# Reviewing a minibinder against a Flavobacterium DUF4783 protein

The starting design was a three-helix minibinder of 66 residues, modelled against a DUF4783 domain-containing protein from Flavobacterium.

Target sequence: MRKLSLILFMVILCISQTYAQSPDDQIKVLQKCIDLKELQDYLPGKSTQPLYVMQHGVSFNKDIKVSKNGKPLVFLSKQEVKSQHLEAYFLFWTFEINEKTARVSFVYNYDQNKSPKAVRTDLELSKQGSEWTVTTVAINKV

Starting design: SEEFNQAVFATMKYILDRLIELGASEEQQLRVVQLLFEYDDDDEEDGLKAVAEARSILEAAEAASQ

Predicted complex (target, then binder):
């Protein structure tokens, strides 16, 4: 009974489809996410280590080249994040890009090998010409 | 399977979004995030247990909001 109810619930949610997204728009929107000023105090400082993204649910083109202060954005599977015992990584929950708008939500998980912490970030962006601008920011410590 | 794990993700995303909308506690929200990370991707029973716990958290938050 309860297993069937959970399975039906999950199937209904899976019917939702993601939007088609251009790689150039993905790069620009991702860059806005990692450059968000409200997020910078949570990110590692001038470390040489990459910024990691766990790909689980939301997938990015693995040829995407995005960096922050010379540190590349590296996309890993959930198993790779676990096996490397990463202290910090992004987990995107929503990454929807339309012709002129985008909605992004993610959690930045940090201190994972100590006392796990997270910060949830919700963005809305709009496109003017070829440029994306953040129009709404909400940040919540989790 | 990949299809099953995508279903788990979609479910957890829905639950987390609802928890935020309801103003659920940081503890409730963090638990859902951790359930998604912790469950074994190769064990469908583990995935169902994670979803069941997350759904129970949502039901508690919905009851508290009424």
């Amino acid at each position: 009974m309860r297993k069937l109810s959970l399975i039906l619930f999950m199937v209904i949610l899976c019917i939702s489809q993601t939007y088609a997204q251009s790689p150039d728009d993905q790069i620009k929107v991702l860059q806005k996410c990692i450059d968000l000023k409200e997020l910078q105090d949570y990110l590692p400082g001038k470390s040489t280590q990459p910024l990691y993204v766990m790909q689980h649910g939301v997938s990015f083109n693995k040829d995407i080249k995005v960096s922050k202060n010379g540190k590349p954005l590296v996309f890993l599977s959930k198993q790779e994040v676990k096996s490397q015992h990463l202290e910090a990584y992004f987990l995107f929950w929503t990454f929807e890009i339309n012709e002129k708008t985008a909605r992004v939500s993610f959690v930045y998980n940090y201190d994972q090998n100590k006392s796990p912490k997270a910060v949830r970030t919700d963005l809305e962006l709009s496109k003017q010409g070829s440029e994306w601008t953040v129009t709404t920011v909400a940040i919540n410590k989790v | 399977s990949e299809e099953f794990n995508q279903a788990v993700f979609a479910t957890m995303k829905y639950i987390l979004d609802r928890l935020i909308e309801l103003g659920a506690s940081e503890e409730q929200q963090l638990r859902v995030v951790q359930l998604l990370f912790e469950y074994d991707d190769d064990d469908e029973e583990d995935g169902l247990k994670a979803v069941a716990e997350a759904r129970s958290i949502l039901e508690a938050a919905e009851a508290a909001s009424q």

On binder helix 1, F9 lay against the target's H56–V58 loop and joined M12, K13 and L16 around target W93, a strand residue. Binder helix 2 placed L36 against target H56 and W93, and F37 among target M54, V81, K82 and Y89. In the following loop, binder D41 paired with target K78. Helices 1 and 3 also met the target's N-terminal segment.

All structures and effects on binding described here were computed from structure predictions, and none was measured.

## D17Q

D17Q, in binder helix 1, left predicted affinity essentially unchanged. Aspartate had formed a salt bridge with target R120, whereas the neutral glutamine found no lasting partner. That charge pair apparently contributed little, and the starting design remained the running best.

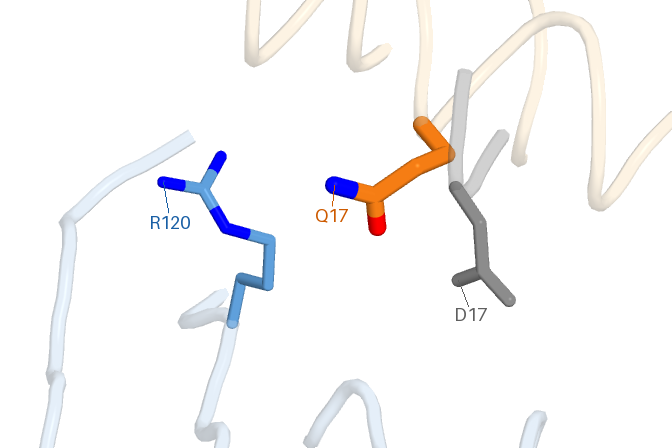
D17Q beside target R120, with the old side chain in gray, the new one in orange and target residues in blue. These views use one predicted model apiece and draw its polar contacts as dashes; the text counts only contacts that most of the models share.

## R55L

R55L, in binder helix 3, was predicted to be tolerated, but brought no gain and was not kept. A hydrogen bond to target S5 gave way to a glancing contact with target L6, while binder Y14 and V51 lost contact with target L13 and M10, respectively. These N-terminal contacts therefore seemed dispensable.

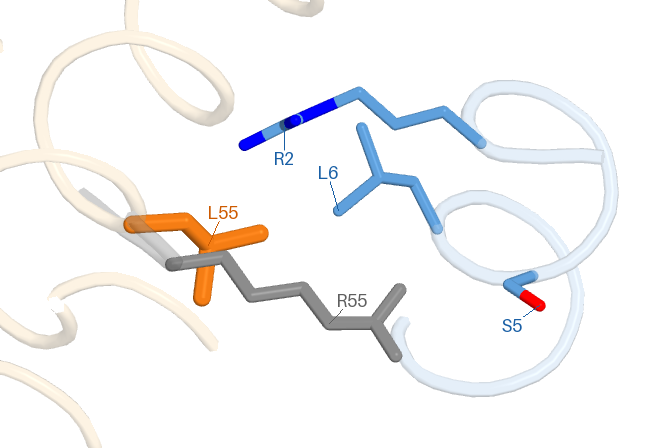
R55L with target R2, S5 and L6.

## F9Y+A52M

The F9Y+A52M variant ranked worse than the starting design. Binder F9 had rested against target H56, G57, V58 and W93, while binder A52 in helix 3 only grazed target L6. The variant could not be placed reliably on the target. An added hydroxyl may have fitted poorly against the target loop, but the larger methionine could also have been responsible.

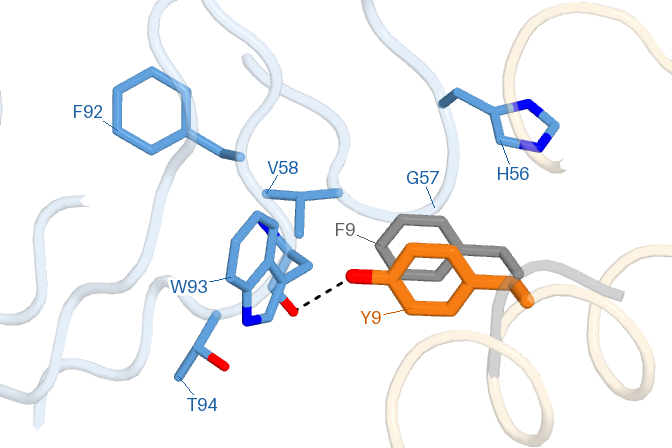
F9Y with target H56, G57, V58, F92, W93 and T94.

## D41Y

With D41Y, predicted affinity decreased sharply. This binder loop aspartate had lain against target K78 and formed a salt bridge with it. The tyrosine variant had no dependable binding geometry, so the explanation is an inference: a bulky, neutral ring could not replace a compact negative charge beside lysine.

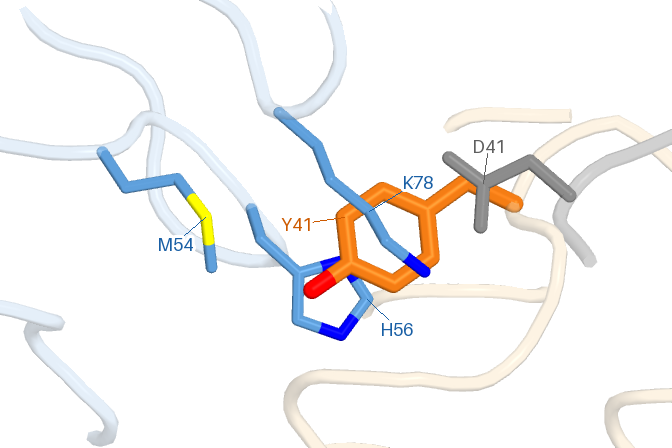
D41Y with target M54, H56 and K78.

## F37W

F37W, near the end of binder helix 2, had a negative predicted effect. Phenylalanine had nestled among target M54, V81, K82 and Y89, with its backbone hydrogen-bonded to target K78 and K82. The variant's placement was uncertain, possibly because the larger indole did not suit that pocket.

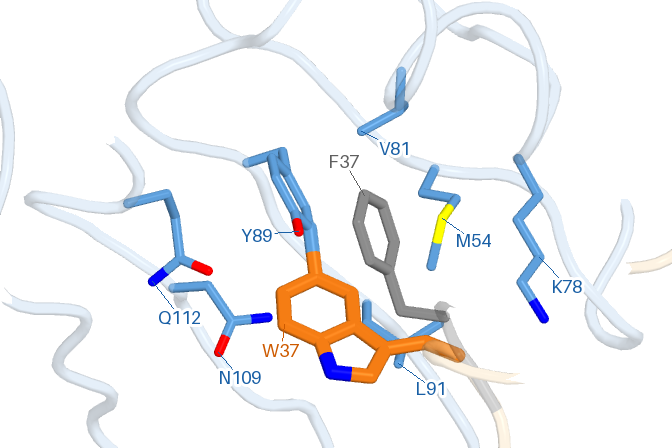
F37W with target M54, K78, V81, Y89, L91, N109 and Q112.

## L36Y

L36Y, in binder helix 2, ranked about level with the starting design and was not carried forward. Tyrosine preserved leucine's contacts with target H56, W93 and K78, reached target L91, and hydrogen-bonded to the backbone and side chain of H56. Binder D41 also engaged target H56 and binder A10 met target C14, but binder K13 lost its hydrogen bond to target T94. The site had room for a polar aromatic ring, yet the added contacts brought no net benefit.

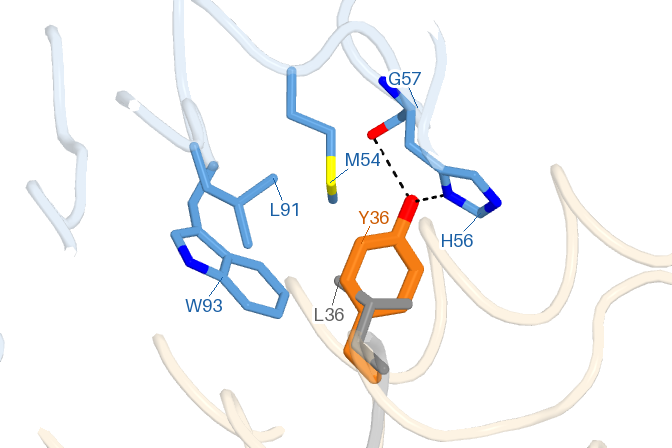
L36Y with target M54, H56, G57, L91 and W93.

## D41K

D41K was predicted to be severely damaging. It replaced the binder's salt-bridge partner for target K78 with a positive charge, and no trustworthy complex emerged. Repulsion may have contributed, although the tyrosine result suggested that losing the carboxylate could be enough.

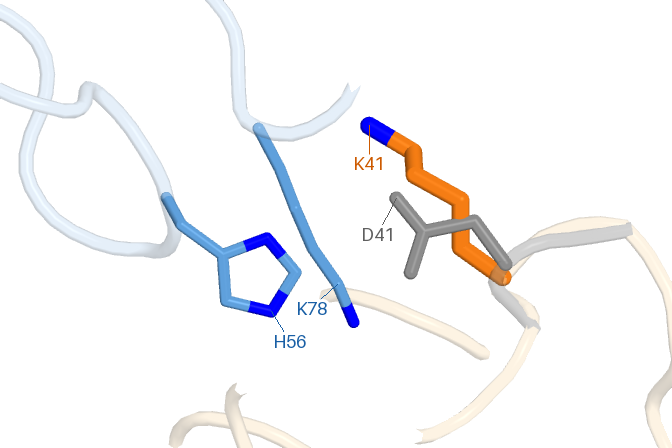
D41K laid onto the earlier design's pose, with target H56 and K78.

## A10F

A10F, in binder helix 1, made no appreciable difference to predicted affinity and was set aside. Alanine had touched target L13, and phenylalanine lay against target C14 instead. The larger side chain seemed merely to trade one N-terminal contact for another.

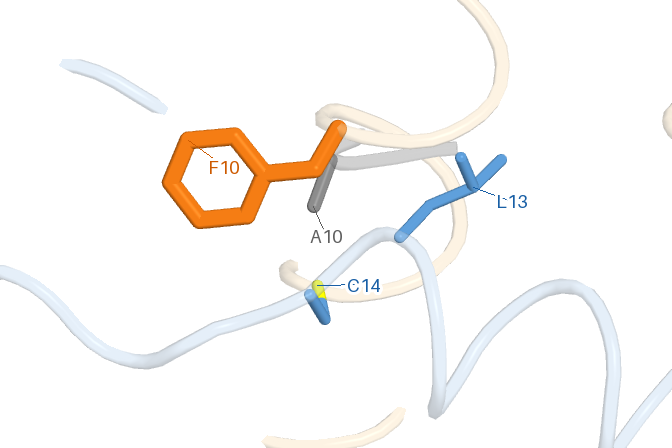
A10F with target L13 and C14.

## D41H

With D41H, predicted affinity was far lower than for the starting design. The binder's position was unresolved, and a mostly neutral histidine would be a poor substitute in the salt bridge to target K78. Three different replacements had now fared similarly, pointing to a need for aspartate's charge, its small size, or both.

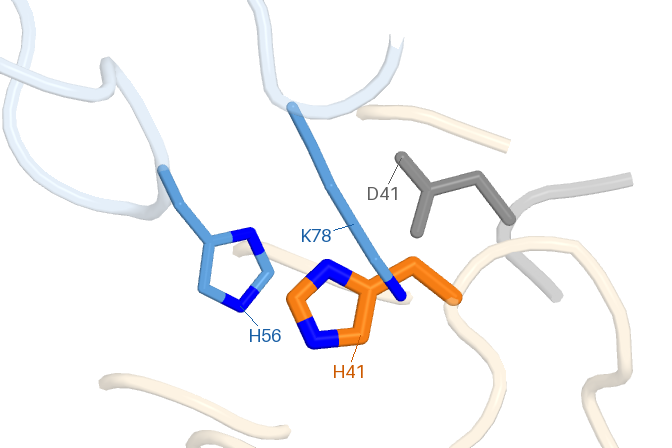
D41H with target H56 and K78.

## M12W

M12W, in binder helix 1, ranked worse, leaving the starting design as the running best. Methionine had leaned on target W93, while the variant gave no reliable arrangement to inspect. A long, flexible side chain may have followed the target's indole more easily than a second large, rigid ring could.

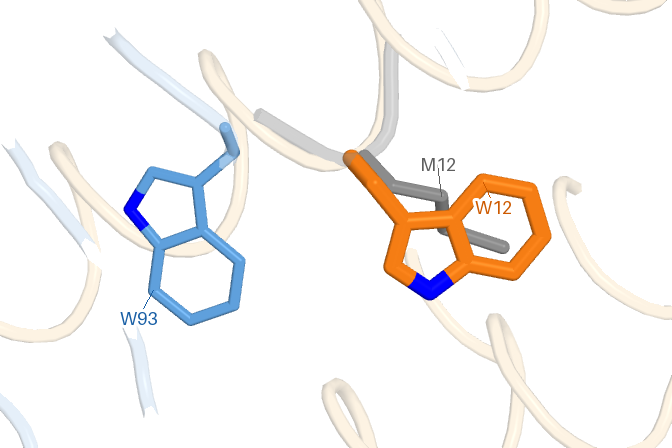
M12W with target W93.

## L16F+D17N

L16F+D17N, in binder helix 1, increased predicted affinity greatly and became the running best. Leucine had contacted only target W93, whereas phenylalanine also reached target V107 and R120. Asparagine gave up the salt bridge to R120 without finding a steady replacement, and binder K13 gained a hydrogen bond to the backbone of target W93. Broader packing, removal of the charge or both could have helped, since neither mutation was tested alone.

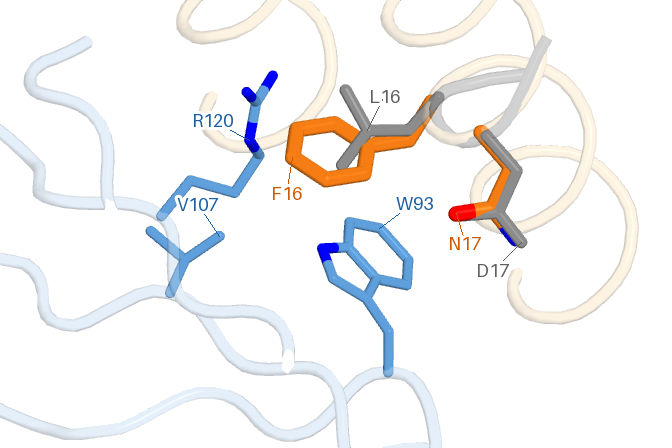
L16F+D17N with target W93, V107 and R120.

## M12L+L36V

M12L+L36V ranked far worse than the new running best. Binder L12 only brushed target W93, where methionine had packed against it. Binder V36 kept leucine's partners, target H56, L91, W93 and K78. Elsewhere, binder F9 lost target V58, and binder F37 lost target M54 and its backbone hydrogen bond to target K78, although binder Y39 engaged target H56. The two shorter, branched side chains may have loosened the fit around W93, but their separate effects could not be distinguished.

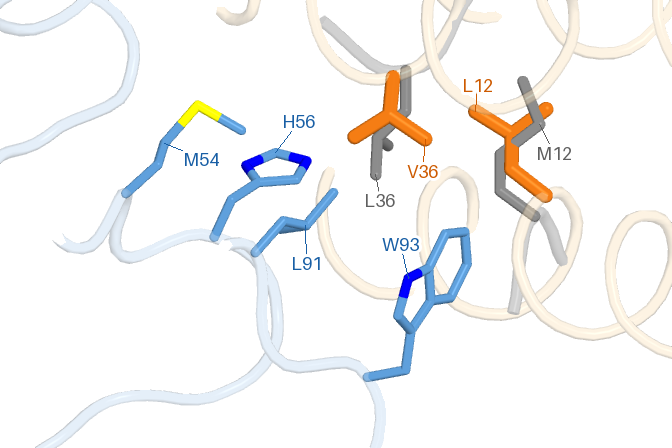
M12L+L36V with target M54, H56, L91 and W93.

## F9L

The predicted effect of F9L was strongly negative. Leucine still met target G57 and W93, but no longer reached H56 or V58. Binder F16 also lost target V107. New contacts from binder N17, V33 and Y39 to target R120, V107 and H56, respectively, did not compensate. A broad, flat ring was probably needed to span both the target loop and W93.

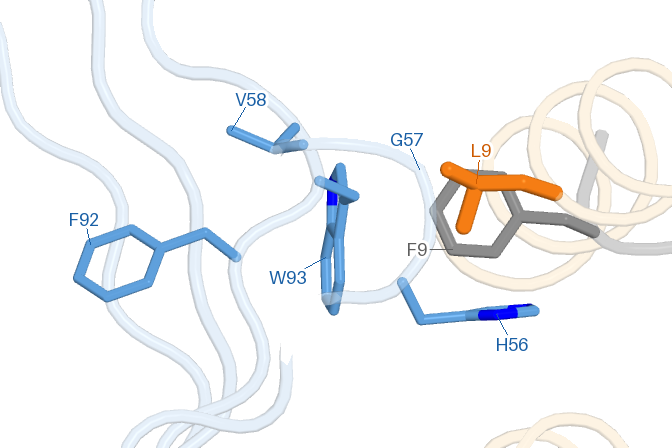
F9L with target H56, G57, V58, F92 and W93.

## F37W on the L16F+D17N background

F37W, tried again on the running best, gave much lower predicted affinity. This time the complex could be interpreted. Tryptophan kept the packing on target M54 and K82 and both backbone hydrogen bonds, but lost target V81 and Y89, while binder L48 picked up target K3. The larger ring thus touched less of the pocket, which supported a mismatch in shape as the reason on both backgrounds.

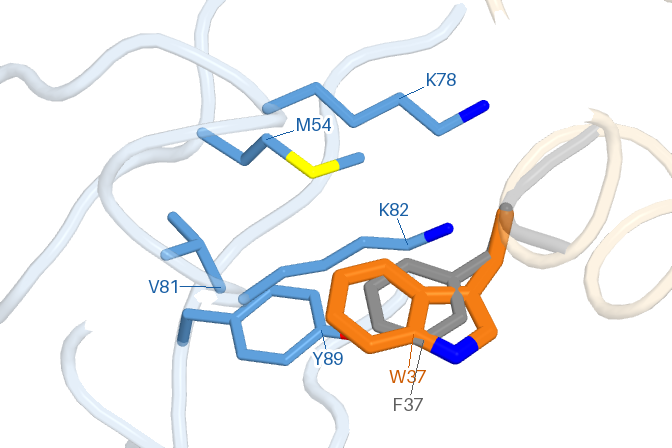
F37W with target M54, K78, V81, K82 and Y89, with the old binder laid onto the new pose.

## V33R

V33R, in binder helix 2, decreased predicted affinity. Valine had sat lightly against target L91, W93, V107 and N109. Arginine extended to target V107 and V142, while binder E26 and L30 lost their contacts with V142. Binder D41 also stopped packing against target K78, though binder N17 gained a hydrogen bond to target R120. The long, charged side chain may have displaced its neighbours from a largely nonpolar patch.

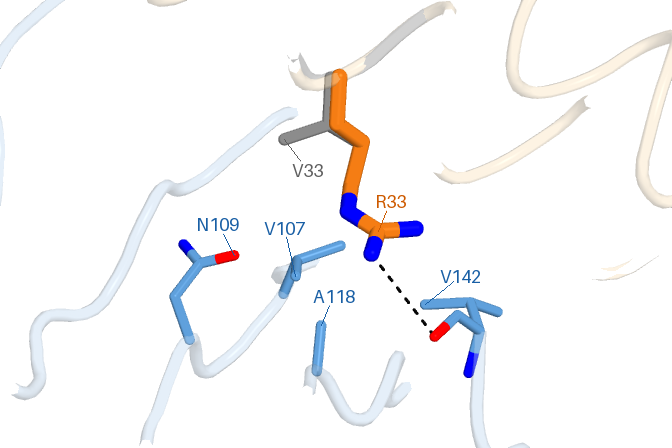
V33R with target V107, N109, A118 and V142, with the old binder laid onto the new pose.

## A10L

A10L was predicted to be advantageous and joined L16F+D17N in the running best. On this background alanine had no consistent target partner. Leucine reached target C14, and binder Q6 regained a hydrogen bond to the backbone of target G57, so helix 1 may have settled more favorably. Reaching C14 was unlikely to be the whole explanation, because A10F had done so on the starting design without benefit.

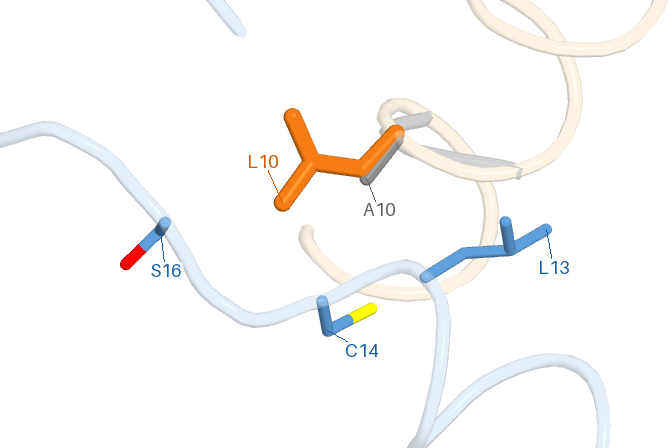
A10L with target L13, C14 and S16, with the old binder laid onto the new pose.

## F16A

F16A ranked better than the running best and was kept. Alanine stayed against target W93 but gave up the ring's contacts with target V107 and R120. Meanwhile, binder N17 hydrogen-bonded to R120 and binder E26 reached target K141. Removing the ring may have let these neighbours sit more comfortably. The result also cast doubt on aromatic packing as the cause of the earlier gain from L16F+D17N, which might instead have come from losing leucine or introducing asparagine.

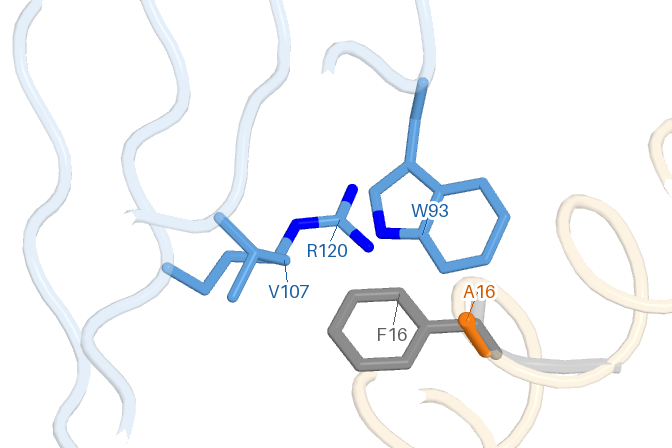
F16A with target W93, V107 and R120.

## A10L+L16A+D17N and the target's preferences

The best design overall differed from the start by A10L+L16A+D17N. It ranked far better than the starting design, and its interface was predicted with confidence.

Final design: SEEFNQAVFLTMKYIANRLIELGASEEQQLRVVQLLFEYDDDDEEDGLKAVAEARSILEAAEAASQ

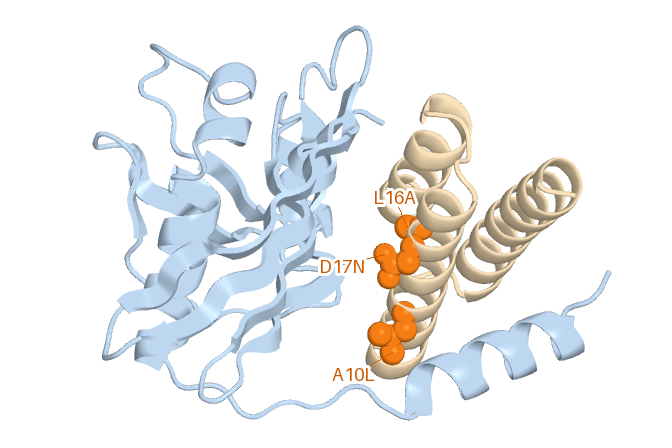
The final complex, with the target in pale blue, the binder in pale orange and the side chains that differ from the start as orange spheres.

The predictions favored a binder that covered target W93 and the H56–V58 loop with closely fitting nonpolar side chains. That meant phenylalanine at binder position 9, methionine at 12 and leucine at 36, where tyrosine was also tolerated. They likewise favored phenylalanine at binder position 37, in the pocket of target M54, V81, K82 and Y89, and aspartate at 41, facing target K78.

Binder helix 1 offered room for adjustment, with leucine at 10, a small alanine at 16 and a neutral asparagine at 17, beside target R120, as the preferred combination. Contacts with the target's N-terminal segment shifted between variants and were absent from the final interface, so they looked like a poor basis for design.

The predictions argued against replacing binder D41 with a bulky or positive residue, shrinking F9 to leucine, shortening positions 12 and 36 together, placing tryptophan at 12 or 37, and putting arginine at 33. Fit appeared to matter more than side-chain size or extra contacts.